The target is a glycosyltransferase family A protein from Williamsia.

Target sequence: MIPSISVLTALGPHVAHHLADTAQSVLGQTLSGSQTWQWVICIDGPPMPLDVPDDPRIVVIAAGRPGGPGLCRNLAAAHADAPLLRNLDADDLLLPGALASDIAALADPTIGWTTSAARDLLPDGSVRDVAGASPGRMVPVGDIARQWAGGPIIDVHVTTVAMRAETLWAAGGYTALPRSEDVSLLARINLTSRGRHRSSVSLLYRKWSQQLTEQPRDETNRRVRERMSAAMLAALDRP

Starting minibinder sequence: MDDLEKAEEILEELDIDVSKKFLRIMIHLIKNSPIPGPRNLVKNKDGDLFYINFPPENDGKEVILQVSPVRRRRR

All structures and binding outcomes here are in silico predictions, not measurements.

What happens when the binder takes Asp17Leu, Arg24Phe and Ile25Met? Its Asp17 grazes target Trp169 and Ala170, while on its second helix Arg24 lies against target Arg238 and Ile25 against Leu191, Ala231 and Met232. The candidate is predicted to improve binding and becomes the parent, the design that receives the next substitutions. Leu17 makes a backbone hydrogen bond with target Ala170, Phe24 covers Ala234, Ala235 and Arg238, and Met25 trades Leu191 for Arg188. Replacing a like-charge pairing with aromatic packing plausibly helps, though no substitution is tested alone.

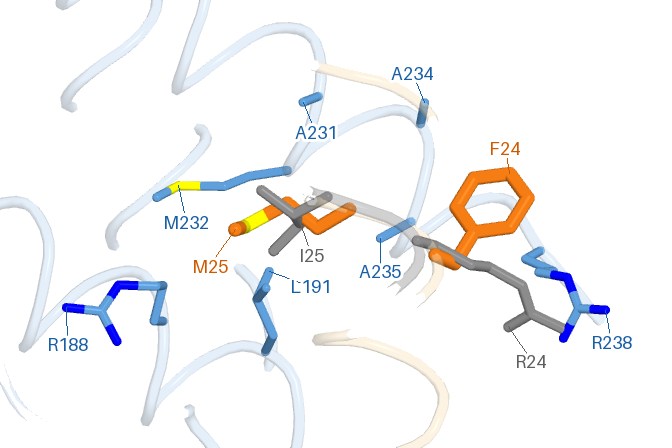
Ile25Met and Arg24Phe near target Met232, Ala234, Ala235 and Arg238, with old side chains gray, new ones orange and target residues blue. In every panel, a dashed line is a polar contact in that particular model; the description keeps to bonds found in a majority of the models.

How do Leu17Lys, Lys21Glu and Leu29Ile fare? Binder Leu17 bonds to target Ala170, Lys21 touches Thr192 and hydrogen-bonds to the Leu191 backbone, and Leu29 rests on Arg227, Met228 and Ala231. The calculation disfavors this candidate. Ile29 keeps the same partners and Glu21 gains a salt bridge to target Arg238, but the hydrogen bonds at 17 and 21 disappear. Glutamate cannot donate to a backbone carbonyl as lysine can, and the bridge may not repay such losses.

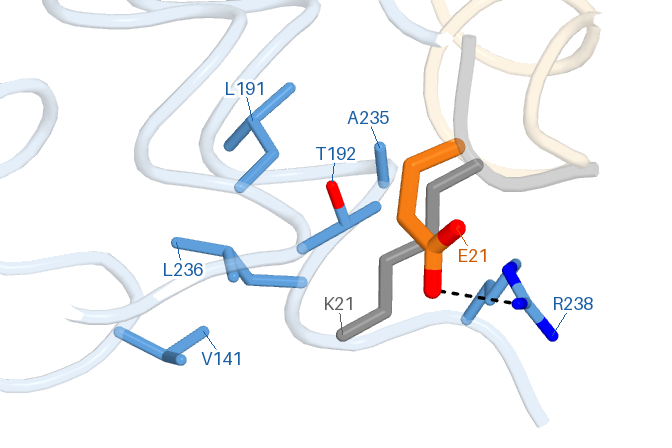
Lys21Glu with target Leu191, Thr192 and Arg238.

What of Phe24Tyr, Arg39Leu and Leu41Phe? Binder Phe24 covers target Ala234, Ala235 and Arg238, loop residue Arg39 brushes Ala176, and Leu41, on the first strand, meets Asn74. Predicted affinity is lower. Tyr24 keeps its neighbors, Leu39 forms a backbone bond with target Ala176, and Phe41 adds Leu71 and backbone bonds to Gly172 and Gly173. These richer contacts do not explain the decline.

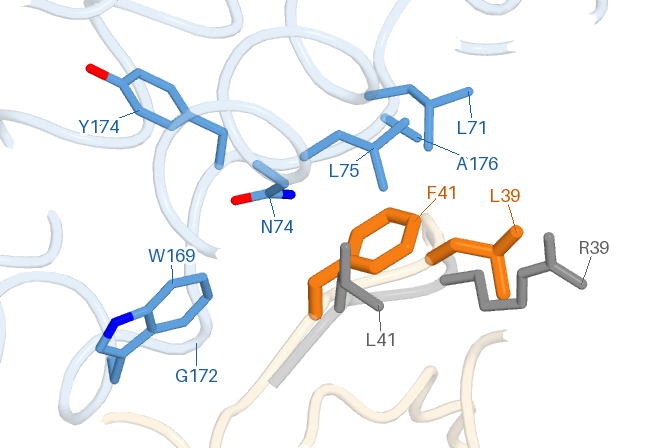
Leu41Phe and Arg39Leu among target Leu71, Asn74, Gly172 and Ala176.

And if Leu41Phe is paired with Ser33Gly? In the parent, Leu41 touches target Asn74 and loop residue Ser33 touches Arg227. The pair is predicted to weaken binding. Gly33 hydrogen-bonds to target Arg227 through its backbone, and Phe41 reaches Leu71, Trp169 and Gly172, but binder Val42 loses Gly172. The larger ring may displace the strand, or glycine may loosen the loop.

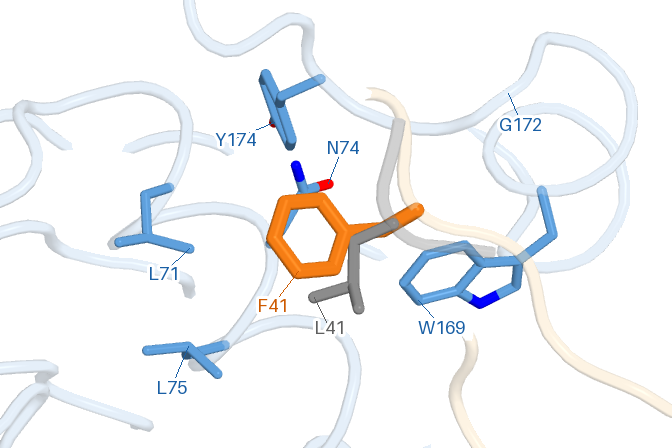
Leu41Phe beside target Leu71, Asn74, Trp169 and Gly172.

What do Glu8Ile and Leu11Thr do? Both positions lie in the binder's first helix, without steady target contact. The calculation favors the candidate, and both substitutions are carried forward. Neither new residue settles against the target, so contacts offer no explanation; an effect on the binder's own fold is possible.

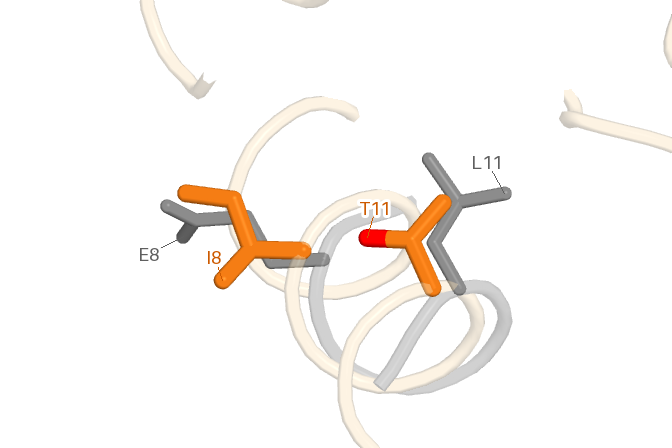
Glu8Ile and Leu11Thr, with no target residue near enough to draw.

How does the binder respond to Met25Ile, restoring the starting residue, together with Asn32Gln? Its Met25 lies on target Arg188, Met228, Ala231 and Met232, while Asn32 has no lasting partner. The combination is predicted to be advantageous and becomes the parent. Ile25 sits on target Ala231, Met232 and Ala235, Gln32 stays free, and binder Lys43 gains a hydrogen bond to the target's Ala78 backbone. Compact, branched isoleucine may suit this nonpolar helix face, although Gln32 could contribute indirectly.

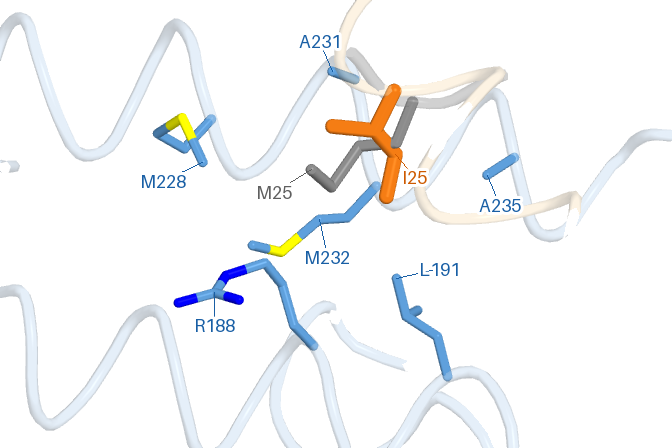
Met25Ile against target Arg188, Met228, Ala231, Met232 and Ala235.

What follows from Pro38Ala and Arg74Lys? Binder Pro38 rests on target Ala176, and Arg74, in the tail, makes no steady contact. These are predicted to impair binding. Ala38 only skims target Thr175, Ala176 and Leu177, and Lys74 remains free. Binder Lys21 shifts its backbone partner from target Leu191 to Arg238, and Lys43 loses its bond to Ala78. Proline's rigid ring may help hold the loop in place.

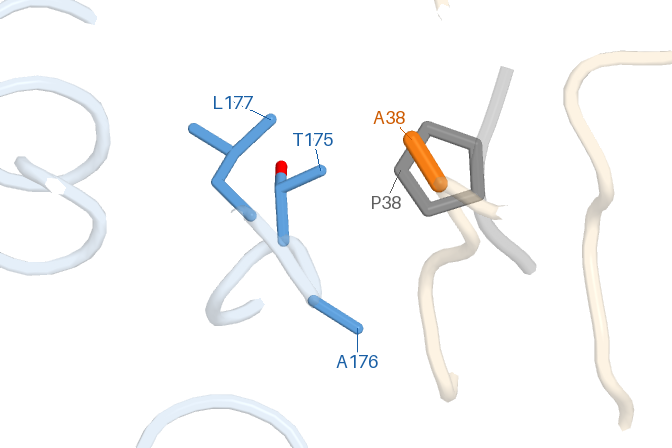
Pro38Ala near target Thr175, Ala176 and Leu177, with the old binder laid onto the new pose.

Suppose Pro38Ala comes with His28Glu instead? Binder Pro38 touches target Ala176, and His28, on the second helix, leans on Ala231. This candidate is disfavored by the calculation. Both new side chains make only glancing contact, and the binder's lysines again lose their bonds to target Leu191 and Ala78. Alanine offers less packing surface than proline, and a carboxylate probably makes a poor cover for the target's Ala231 methyl group.

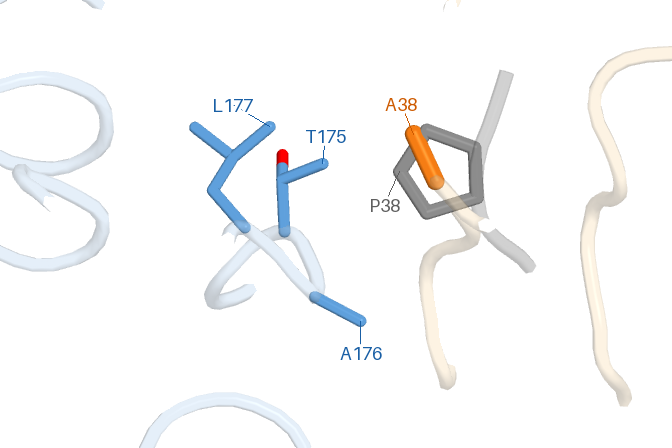
Pro38Ala beside target Thr175, Ala176 and Leu177, the old binder superimposed on the new pose.

Where do Pro34Val, Asn53Lys and Arg74Lys lead? None of the old residues, in a loop, the second strand and the tail respectively, steadily touches the target. Predicted affinity falls. Val34 reaches target Arg227 and the new lysines find no partner, while the binder loses its Lys21 bond to Leu191 and its packing at Pro38 and Val42. Removing a proline may unsettle the loop, but the cause is not isolated.

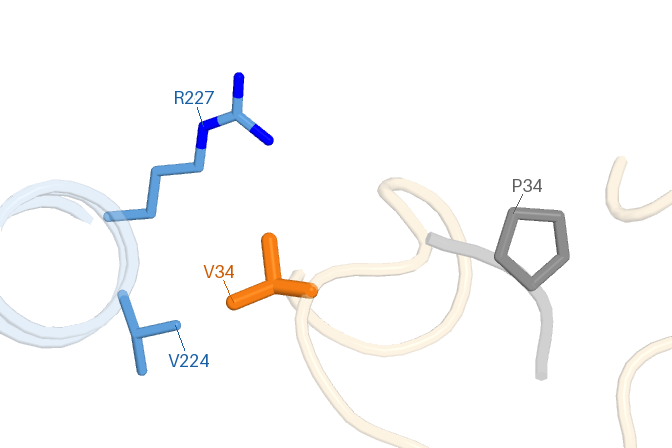
Pro34Val near target Val224 and Arg227, with the old binder overlaid on the new pose.

What is the effect of Phe24Tyr, Val42Ile and Leu49Ile? Binder Phe24 covers target Ala234, Ala235 and Arg238, while on the strands Val42 meets Gly172 and Leu49 meets Ala78. The set is predicted to be severely damaging. All three keep their partners and Ile42 adds target Trp169, though binder Lys21 switches from Leu191 to Arg238. The contacts hardly account for so large a drop; the added hydroxyl or altered side-chain shapes may fit poorly.

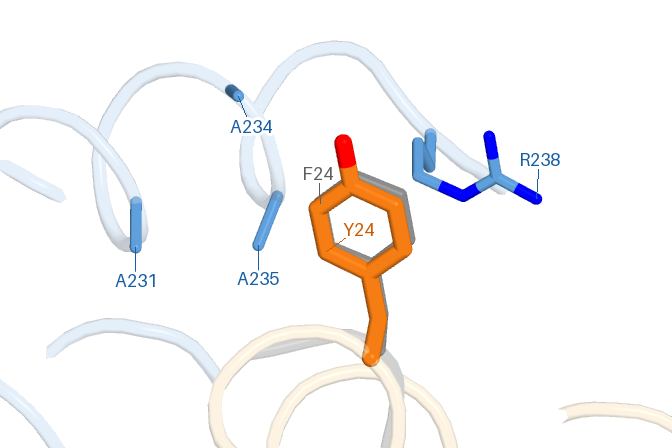
Phe24Tyr over target Ala231, Ala234, Ala235 and Arg238.

How about Leu29Tyr and Arg75Tyr? Binder Leu29 packs against target Arg227, Met228 and Ala231, with a backbone hydrogen bond to Arg227, and terminal Arg75 is unengaged. Binding is predicted to weaken. Tyr29 gains target Leu177 but gives up Ala231 and the hydrogen bond, Tyr75 finds Ala62, and binder Lys43 leaves Ala78. The ring at 29 may be too bulky to sit as leucine does.

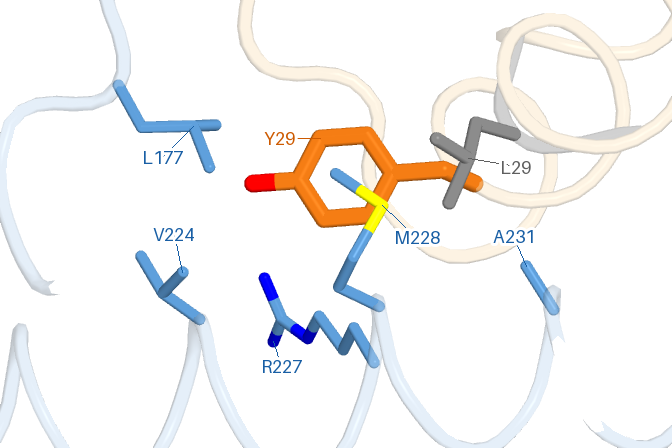
Leu29Tyr among target Leu177, Arg227, Met228 and Ala231.

What comes of His28Glu with Leu41Gln? Binder His28 touches target Ala231, and Leu41 now packs against Leu75 while its backbone bonds to Asn74. Predicted affinity is far lower. Glu28 still reaches target Ala231 and Gln41 keeps the backbone bond, but the Leu75 contact vanishes, as do the lysine bonds to Leu191 and Ala78. Placing polar groups against two nonpolar spots is the likely cost.

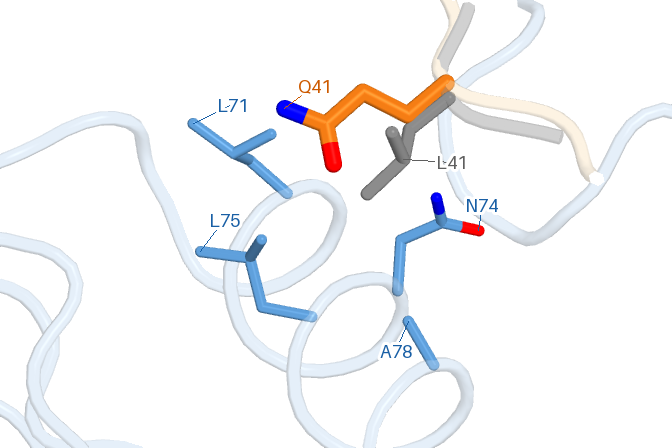
Leu41Gln with target Leu71, Asn74, Leu75 and Ala78.

How do Phe24Val and Lys43Met compare with the parent? Binder Phe24 spans target Ala234, Ala235 and Arg238, and Lys43 lies along Trp169 and Ala78, bonding to the latter's backbone. The calculation strongly disfavors them. Val24 no longer reaches target Ala234, and Met43 preserves the packing but has no amine to donate a hydrogen bond. Either loss could matter.

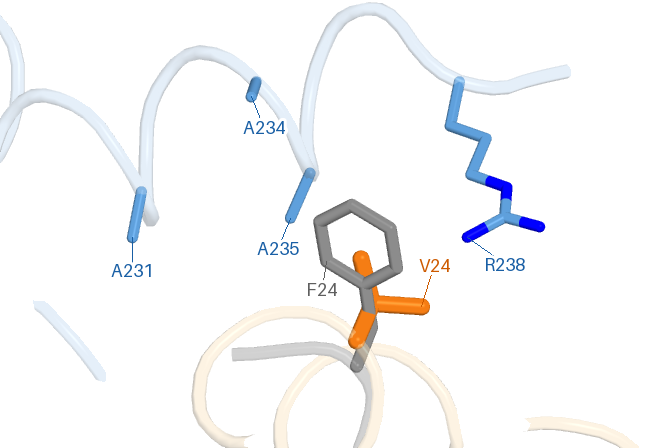
Phe24Val facing target Ala234, Ala235 and Arg238.

What if Phe22His accompanies Phe24Tyr? Binder Phe22, on the second helix, rests on target Ala171 and Gly172, and Phe24 on Ala234, Ala235 and Arg238. The pair is predicted to impair binding greatly. His22 hydrogen-bonds to the target's Ala170 and Arg188 backbones and Tyr24 keeps its partners, yet the lysine bonds to Leu191 and Ala78 are lost. The new bonds may not offset burying a more polar ring. Every candidate with Tyr24 falls behind its parent, though always alongside other substitutions.

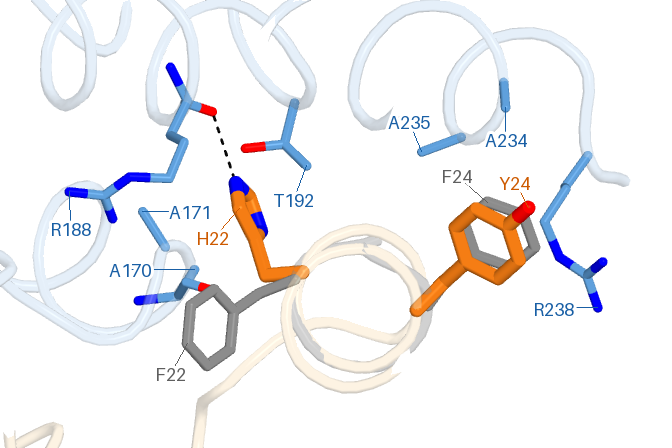
Phe22His and Phe24Tyr near target Ala170, Ala171, Arg188, Ala235 and Arg238.

And what of Leu17Phe, Ser19Ala and Leu41Phe? Binder Leu17 touches target Trp169, Ser19 hydrogen-bonds to the Ala170 backbone through both its main chain and side chain, and Leu41 meets Asn74 and Leu75. This candidate is predicted to be highly damaging. No reliable bound arrangement emerges, so its contacts cannot be read. Losing the serine hydroxyl while adding two bulky rings is a possible cause.

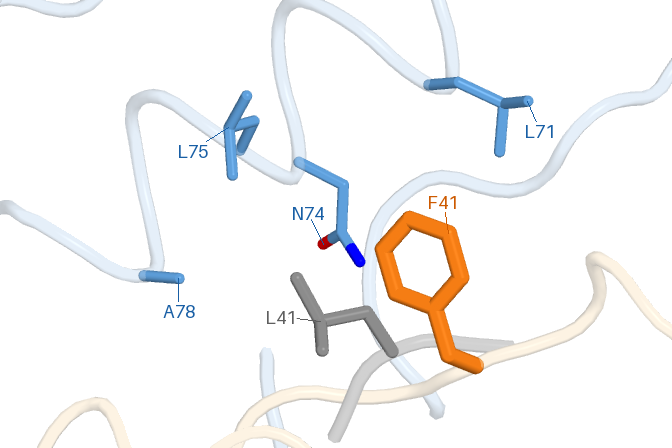
Leu41Phe near target Leu71, Asn74, Leu75 and Ala78, with the variant laid onto the earlier design's pose.

The best design overall is the parent that emerged from Met25Ile and Asn32Gln. It differs from the start by Glu8Ile, Leu11Thr, Asp17Leu, Arg24Phe and Asn32Gln, its interface is modelled with confidence, and its predicted binding is far better.

Final sequence: MDDLEKAIEITEELDILVSKKFLFIMIHLIKQSPIPGPRNLVKNKDGDLFYINFPPENDGKEVILQVSPVRRRRR

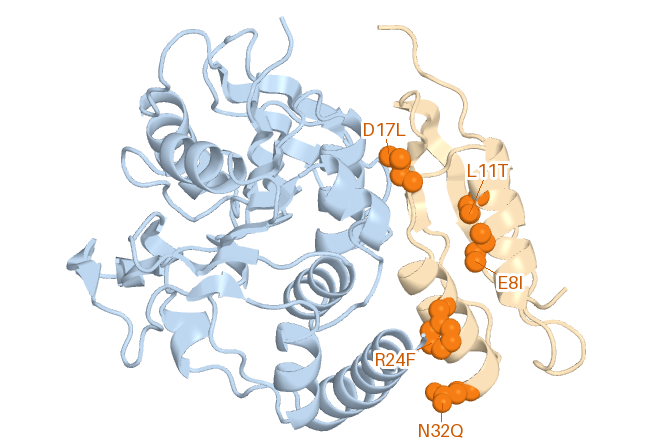
The whole final complex, with the target pale blue, the binder pale orange and side chains that differ from the start as orange spheres.

The predictions favor largely nonpolar cover for the target helix running from Arg227 to Ala235: binder Phe24 over Ala234, Ala235 and nearby Arg238, Ile25 against Met232, His28 on Ala231 and Leu29 on Met228. Around target Trp169 to Ala176, they favor binder Leu17, Phe22, Val42 and a rigid Pro38, with Leu41 and Leu49 on target Leu75 and Ala78. Hydrogen-bond donors complete the interface, with binder Ser19, Lys21 and Lys43 reaching the target backbone at Ala170, Leu191 and Ala78.

Because the substitutions come in groups, the cautions are tentative. The predictions lean against removing those donors or the binder's loop prolines, and against arginine, tyrosine or valine at 24, histidine at 22, glutamate at 28, tyrosine at 29, and phenylalanine or glutamine at 41. Extra contacts alone do not ensure higher predicted affinity; well-fitted nonpolar side chains with the backbone hydrogen bonds intact appear to matter more.